# Mutating a nanobody against a DUF1033 family protein

The target is a DUF1033 family protein from the Terrabacteria group.

Target sequence: MWTVTKIRADYEGWWLFSDWPENIVEKYQYQDFDDMFKHYQQLINQCKVQFDNYVTGKYNIYAFYNNCDMNYCEDCEEDLQIFYSFIVLQNNEVYYKLPIID

Starting nanobody, numbered sequentially rather than by an antibody scheme: QVQLQESGGGLVQPGGSLRLSCAASGFISDKDILGWVRQAPGEGREWVSAILVRDDAGYYADSVKGRFTIARDNVKNTLYLLMDSLKSDDTAVYYCARTESRSIYDVSRYKYWGQGTQVTVSS

The predicted pose of the binder on its target:
């Protein structure tokens, strides 16, 4: 079973901090890799157009963000950049072998 | 108020090892992130590693991953950086620093800093 999760956080999703699942805002499930990967590619390509910026990091995970889309961090006493990332799961475990999407 | 004091720097040959310590005084909460940042002569500050106090999980810059290990002793309030396979590019002043921001690589987010300890890797 394959899952694509959309993460909204004040950090890039590739860090995979232990509490990262608390930041999931959308989930999509698939039986096979090909259906999952087709939709994952569509999501990445749509976000490349819809967001101001993106960066790629560890495990070829993308983080998308808009200028000035900030969240106030009370403990830091500062505004932090909001990022949207997609984390893929295989049988509820993080899948690390995603390719870069052209 | 958090005060940070680094120690353990020195001169080592390439391929050598060194252990840095950072004594922390004052209150450290489970929301805190403790990090190592380095600055080579004439260069800006470069994030090296950080540890989340909440779960004791370490995170590393790509340039040091697999060679450096960050650890913390809760009882002594001491942060460590174990450096192996040192290269000349690792020569820098190493700073211990604290943030509560999950942008752990962003040096501008670190609010409390030590005075630094010199590490020199010379062939």
């Amino acid at each position: 079973m394959w899952t694509v999760t959309k993460i909204r956080a004040d950090y890039e999703g590739w860090w995979l901090f232990s509490d990262w699942p608390e930041n999931i805002v959308e989930k999509y499930q698939y039986q096979d890799f090909d259906d999952m990967f087709k939709h994952y590619q569509q999501l990445i390509n749509q976000c490349k157009v819809q967001f101001d910026n993106y960066v790629t990091g560890k495990y070829n995970i993308y983080a998308f963000y808009n200028n000035c889309d900030m969240n106030y961090c009370e403990d830091c006493e500062e505004d932090l950049q909001i990022f949207y990332s997609f984390i893929v799961l295989q049988n509820n475990e993080v899948y690390y072998k995603l390719p870069i999407i052209d | 108020q958090v005060q940070l004091q680094e120690s353990g720097g020195g001169l080592v040959q390439p391929g050598g090892s060194l252990r840095l310590s950072c004594a922390a005084s004052g209150f450290i909460s489970d929301k805190d992130i403790l990090g190592w940042v380095r600055q080579a002569p004439g260069e800006g500050r470069e994030w090296v590693s950080a540890i989340l106090v909440r779960d004791d999980a370490g995170y590393y810059a790509d340039s040091v991953k697999g060679r450096f290990t960050i650890a913390r002793d809760n009882v002594k309030n001491t942060l460590y950086l174990l450096m192996d396979s040192l290269k000349s590019d690792d020569t820098a002043v190493y700073y211990c620093a604290r943030t509560e921001s999950r942008s752990i690589y962003d040096v501008s987010r670190y609010k409390y800093w030590g005075q630094g300890t010199q590490v020199t890797v010379s062939s």

All structures and effects here come from predicting complexes and comparing their interfaces by computer, not from measurement.

## 1. K111E

With K111E, in the nanobody's CDR3 loop, computed binding goes down sharply. K111 lies against target E78 and forms a salt bridge with it. Glutamate reverses the charge next to an acidic stretch of the target, D75 through D79, so attraction probably turns into repulsion. The variant cannot be placed reliably on the target, and the starting design remains the baseline.

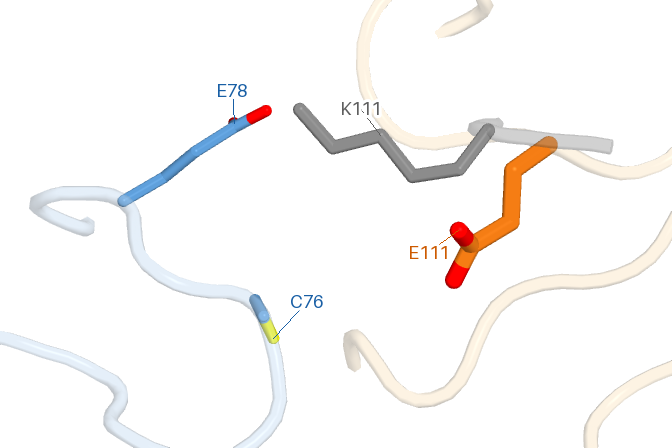
K111E beside target C76 and E78, with the old side chain in gray, the new one in orange and target residues in blue. Only one of the repeated predictions is pictured each time, with dashes for its possible hydrogen bonds; the discussion ignores those that don't recur across predictions.

## 2. L52W

L52W, in CDR2, is predicted to stabilize the complex greatly. Leucine touches only target F17, whereas tryptophan spans both F17 and D19, and its broad ring probably covers this loop more fully.

Other changes may contribute: binder I33 meets F17, D62 forms a salt bridge with target K58, and S103 hydrogen-bonds to target E12. Binder K65 also no longer sits near the like charge of K58. This variant becomes the baseline.

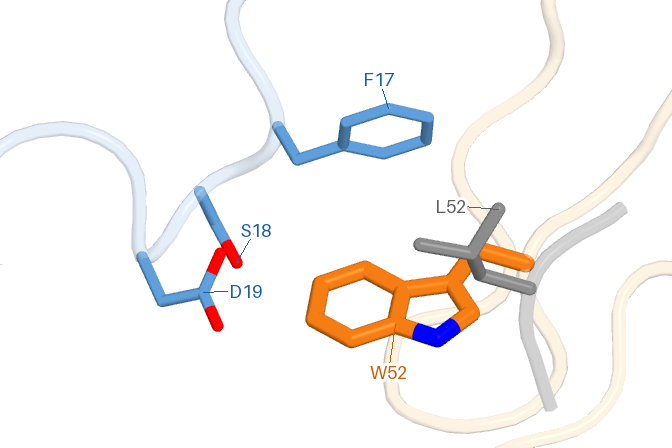
L52W with target F17, S18 and D19.

## 3. K111D

Predicted affinity is lower with K111D in CDR3. In the current baseline, K111 donates a hydrogen bond to the backbone of target C76. Aspartate cannot do this, finds no lasting partner, and brings negative charge toward the acidic stretch.

Binder I33, S101 and S103 also lose their respective contacts with target F17, L80 and E12. Both acids tried at position 111 fare poorly, which suggests a charge mismatch. The baseline keeps lysine.

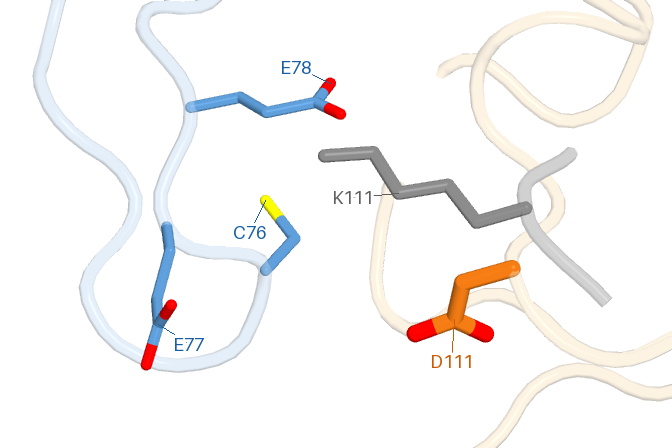
K111D near target C76, E77 and E78.

## 4. Y59N, S103N and Y105S

Combining Y59N in CDR2 with S103N and Y105S in CDR3 is computed to be favorable. N59 keeps the tyrosine's contact with target W15, gives up F17 and adds a hydrogen bond to K58. N103 retains a hydrogen bond to target E12, adds one to the D10 backbone and rests against Y11. S105 still touches target W15 but lacks the tyrosine's contacts with E12.

Elsewhere, binder D55 gains contacts with target S18, K31 stops packing against target D75, and Y60 and D62 lose their links to target K58. This comparison cannot assign the gain to any one mutation. All three enter the baseline.

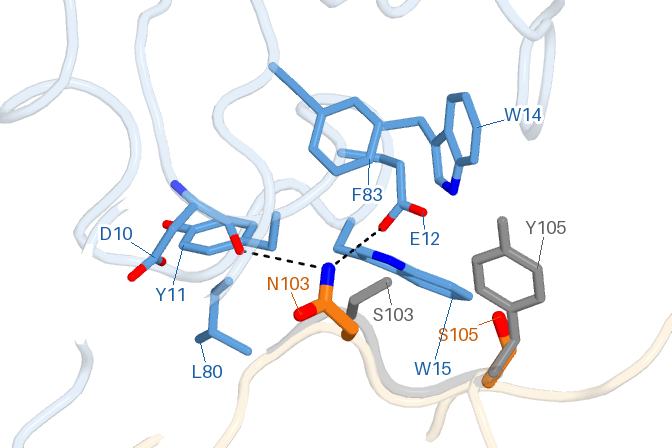
S103N and Y105S among target residues including D10, Y11, E12 and W15.

## 5. W52Y

The CDR2 mutation W52Y is predicted to be neutral. Tyrosine holds on to target F17 but does not reach D19. Since that loss has little effect, tryptophan's advantage over leucine may come mainly from placing an aromatic ring against F17. The baseline retains W52.

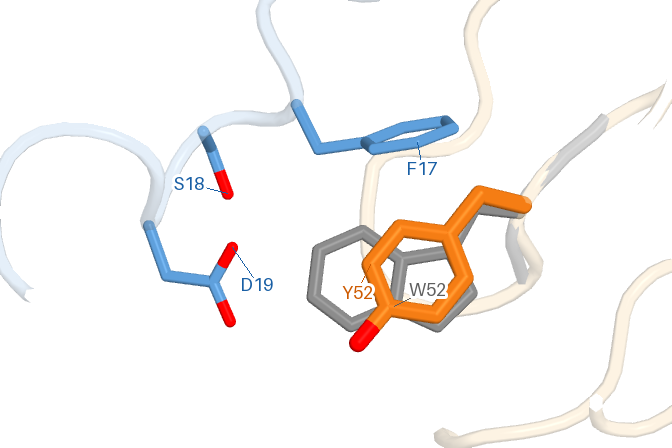
W52Y next to target F17, S18 and D19.

## 6. R102F

R102F, in CDR3, is predicted to be strongly deleterious. Arginine does two jobs here: it lies against the aromatic target residues Y11 and F17, and its charged tip pairs with D19. Phenylalanine could in principle supply packing, but it cannot make the salt bridge. No dependable binding geometry emerges, and R102 stays.

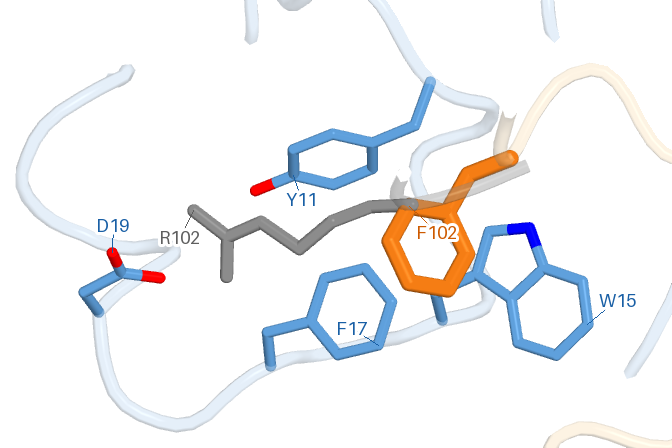
R102F with target Y11, W15, F17 and D19.

## 7. I33D, N59Q and R109L

Computed binding falls steeply when I33D in CDR1, N59Q in CDR2 and R109L in CDR3 are made together. In the baseline, I33 only grazes target F17, N59 contacts target W15 and K58, and R109 lies along target E78 and L80, forming a salt bridge with E78.

The variant's placement is too uncertain to read new contacts. A charge near F17, a longer amide at position 59 and the missing salt bridge are all plausible causes. None of these mutations is kept.

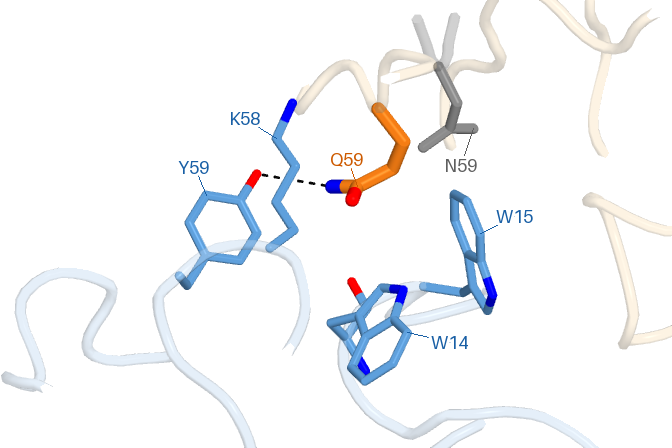
Binder mutation N59Q beside the target's W14, W15, K58 and Y59.

## 8. R102W

Predicted affinity is far lower for R102W in CDR3. Tryptophan offers plenty of surface for target Y11 and F17, but no positive charge to replace arginine's pairing with D19, and the model finds no convincing arrangement of the complex. A ring that suits binder position 52 need not suit another position touching the same target residues. The baseline is unchanged.

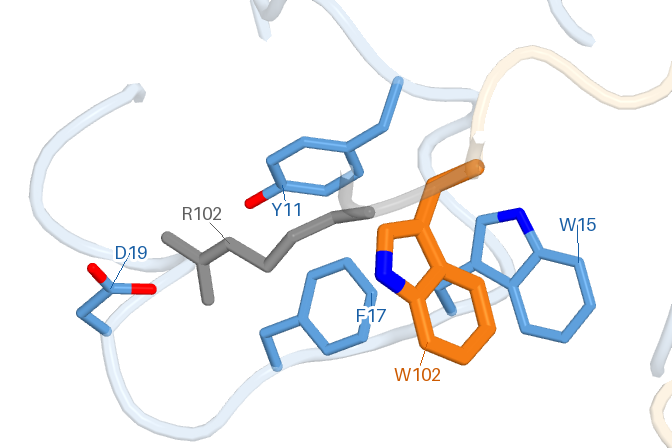
R102W alongside target Y11, W15, F17 and D19.

## 9. N103S

Computed binding goes up with N103S, which restores the starting residue at this CDR3 position. Serine keeps the contact with target Y11 and the hydrogen bond to E12, losing the bond to the D10 backbone. Meanwhile, binder R109 gains a hydrogen bond to the backbone of target D79. The smaller side chain may let the loop settle more comfortably.

This variant becomes the baseline. It also shows that the benefit in variant 4 does not need S103N: Y59N and Y105S suffice as a pair, although their separate effects remain unknown.

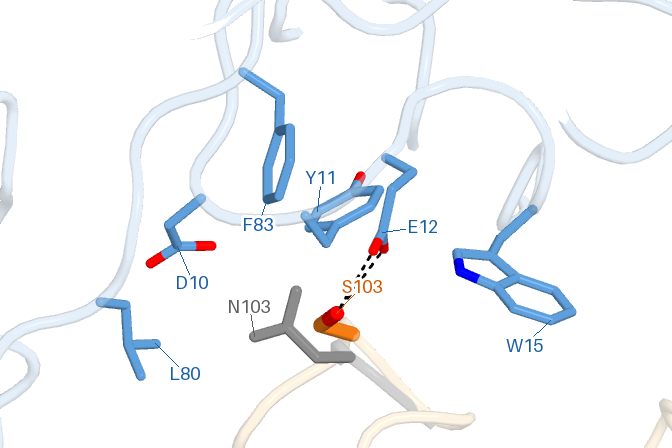
N103S with nearby target residues including D10, Y11 and E12.

## 10. S101L

S101L, in CDR3, is predicted to destabilize the complex severely. Serine touches target L80, while leucine touches both L80 and C76, and binder I33 gains contact with target F17. However, binder E100 and S103 lose their packing against target D75 and Y11, respectively, and R109 loses its bond to the target D79 backbone.

The extra bulk probably displaces the surrounding loop, so a local gain in contact comes at the neighbors' expense. Serine remains in the baseline.

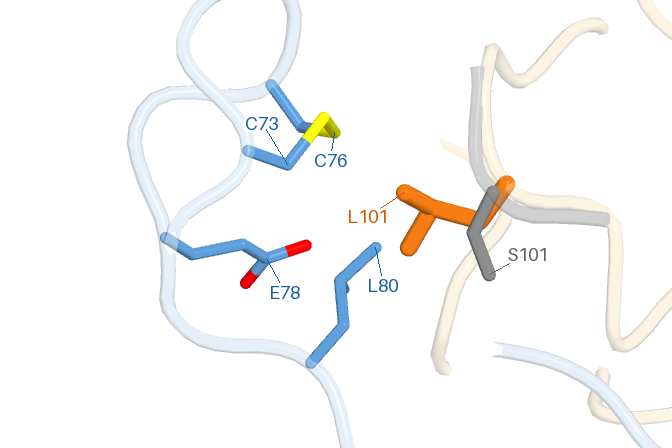
S101L among target C73, C76, E78 and L80.

## 11. R54N

R54N, in CDR2, is computed to be highly unfavorable. R54 makes only glancing contact with target S18 and D19 in the baseline, yet the variant has no well-defined position on the target. These contacts do not explain so large an effect. Longer-range attraction to D19, with which R54 forms a salt bridge in the starting design, is one possibility. R54 is retained.

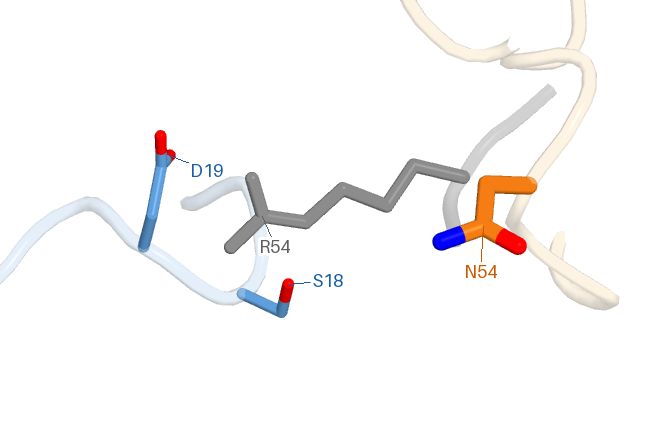
R54N near target S18 and D19, with the variant superimposed on the baseline pose.

## 12. N59W, R102M and R109N

The variant carrying N59W in CDR2 plus R102M and R109N in CDR3 has much lower predicted affinity. It puts a bulky ring where N59 hydrogen-bonds to target K58, and removes the arginines that pair with target D19 and E78.

Losing positive charge against both acidic regions is a likely burden, but the modelled complex is unreliable and the mutations' effects cannot be separated. The baseline takes none of them.

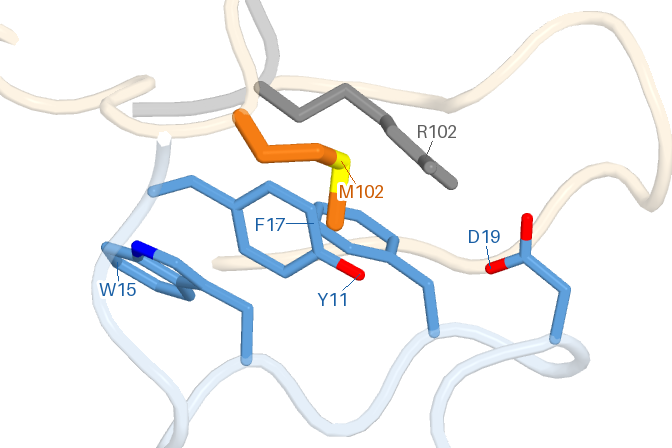
R102M overlaid on the baseline pose, with target Y11, W15, F17 and D19.

## 13. R102E

Computed binding drops a long way with R102E in CDR3. Glutamate puts a negative charge where arginine pairs with target D19, and offers less surface to Y11 and F17. No trustworthy pose results. Repulsion may contribute, although the uncharged replacements suggest that losing arginine is damaging enough. The mutation is set aside.

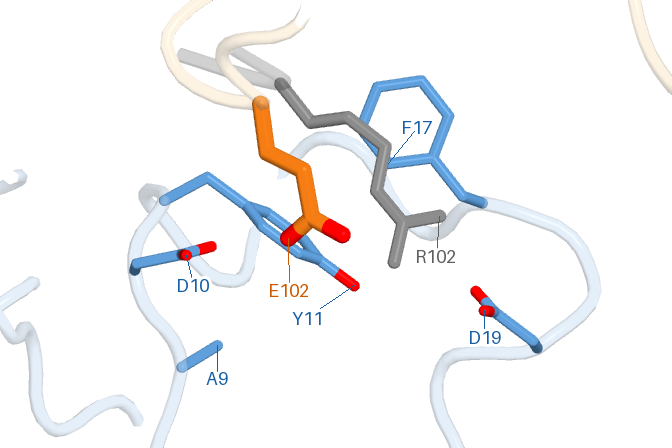
R102E mapped onto the baseline pose, near target residues including Y11, F17 and D19.

## 14. R109F

The CDR3 mutation R109F is predicted to be deleterious. Phenylalanine preserves the packing against target E78 and L80, but loses the salt bridge to E78 and the hydrogen bond to the D79 backbone. A new contact between binder I33 and target F17 does not compensate.

Because the packing survives, this variant points fairly directly to the value of arginine's charged, hydrogen-bonding tip. R109 stays in the baseline.

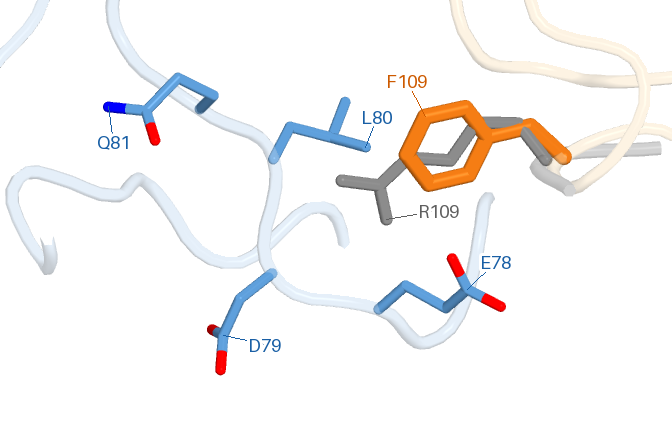
R109F beside target E78, D79, L80 and Q81.

## 15. R102D

A large destabilization is predicted for R102D in CDR3. Aspartate is probably too short to reproduce arginine's packing across target Y11 and F17, and it carries the same charge as D19. As with glutamate, the nanobody's position on the target is left unresolved. The baseline does not change.

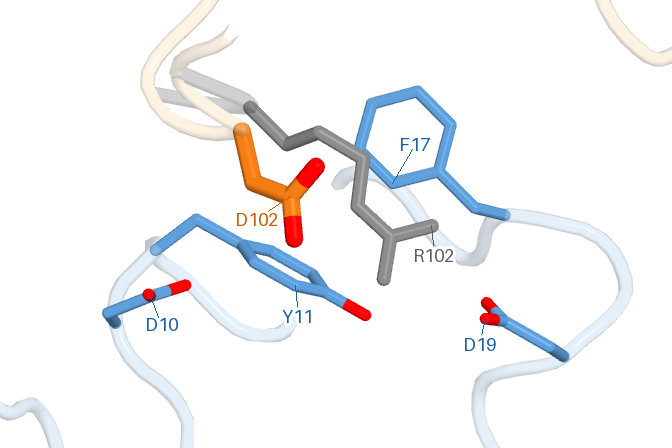
R102D placed in the baseline pose, with target D10, Y11, F17 and D19.

## 16. I104V

With I104V in CDR3, predicted affinity is lower. Isoleucine bridges target W15 and F17, whereas valine, one carbon smaller, reaches only W15. Binder I33 picks up contact with F17, but that does not offset the change. Even a conservative mutation can matter when a side chain appears just long enough to touch two aromatic rings. I104 is kept.

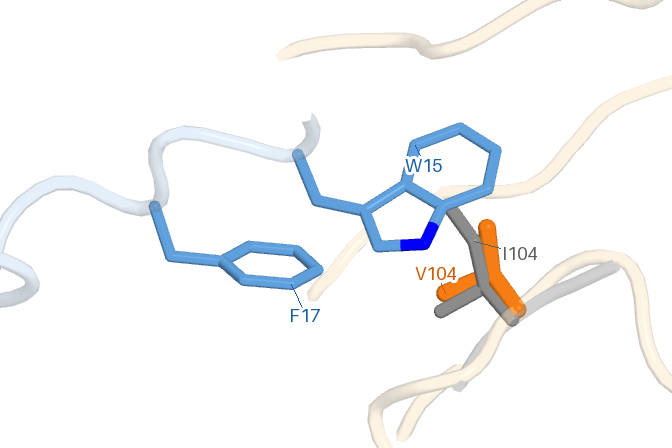
I104V with target W15 and F17.

## 17. W52M, R102G and S105L

Together, W52M in CDR2 and R102G and S105L in CDR3 are computed to be very unfavorable. Methionine replaces the ring lying against target F17 and D19, glycine removes the side chain serving Y11, F17 and D19, and leucine adds bulk beside W15.

The prediction gives no credible set of new contacts. Other variants make the loss of R102 a strong suspect, but this one does not isolate it. None of the three is carried forward.

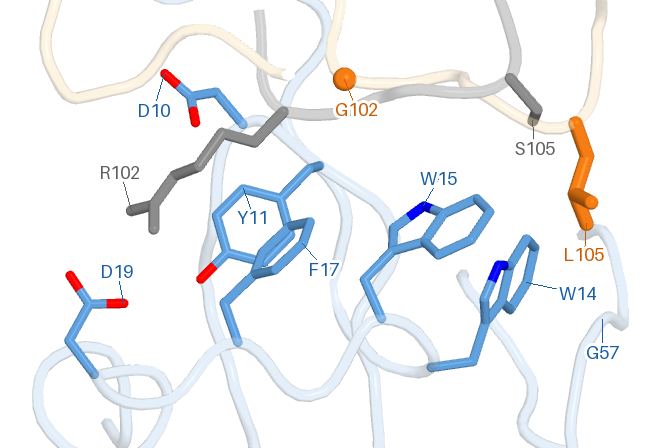
R102G and S105L among target residues including Y11, W15, F17 and D19.

## 18. R102L

R102L, in CDR3, sends computed binding sharply down. Leucine is hydrophobic enough for target Y11 and F17, but lacks arginine's reach and its charge for D19, and no clear binding mode is found. Aliphatic, aromatic and acidic replacements all fare badly, suggesting that this site needs packing and positive charge together. The baseline keeps R102.

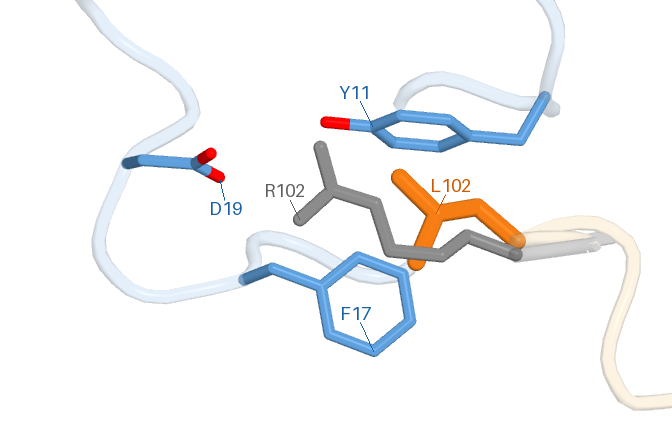
R102L superimposed on the baseline pose, beside target Y11, F17 and D19.

## The resulting design and what the target favors

The best design overall is variant 9, which differs from the start by L52W, Y59N and Y105S. Its predicted affinity is much higher than the starting nanobody's, and its interface is modelled with confidence.

Final sequence: QVQLQESGGGLVQPGGSLRLSCAASGFISDKDILGWVRQAPGEGREWVSAIWVRDDAGNYADSVKGRFTIARDNVKNTLYLLMDSLKSDDTAVYYCARTESRSISDVSRYKYWGQGTQVTVSS

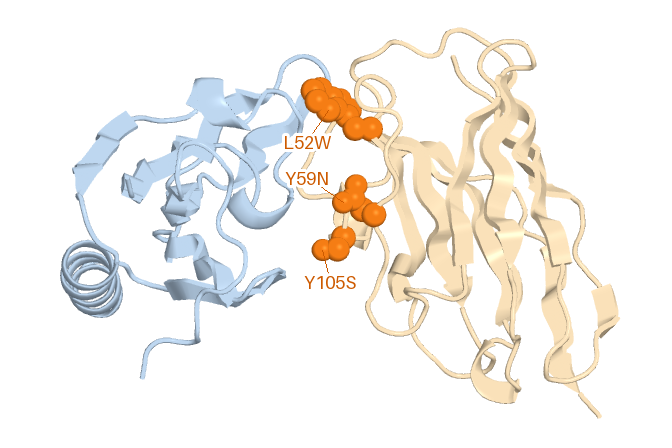
The whole final complex, with the target in pale blue, the binder in pale orange and side chains that differ from the start as orange spheres.

The predictions favor a binder that covers the target's aromatic residues Y11, W15 and F17 while complementing the nearby acids. Binder R102 does both, and tolerates none of the replacements tried. Around it, the preference is for an aromatic ring at position 52, either tryptophan or tyrosine, and for isoleucine over valine at 104. Framework W47 also touches target W15, though its contribution is untested.

Small polar side chains are favored at several neighboring binder positions. N59 and S105 are preferred as a pair over two tyrosines, serine is preferred over asparagine at 103 beside target E12, and serine does far better than leucine at 101 beside target L80.

Against the target's acidic stretch from D75 to D79, the predictions favor positively charged hydrogen-bond donors, supplied by binder R109 and K111. They also favor keeping R54 near target D19, despite its sparse contacts. They argue against acids at binder positions 102 and 111, against trading R102 or R109 for hydrophobic packing alone, and against added bulk at 101.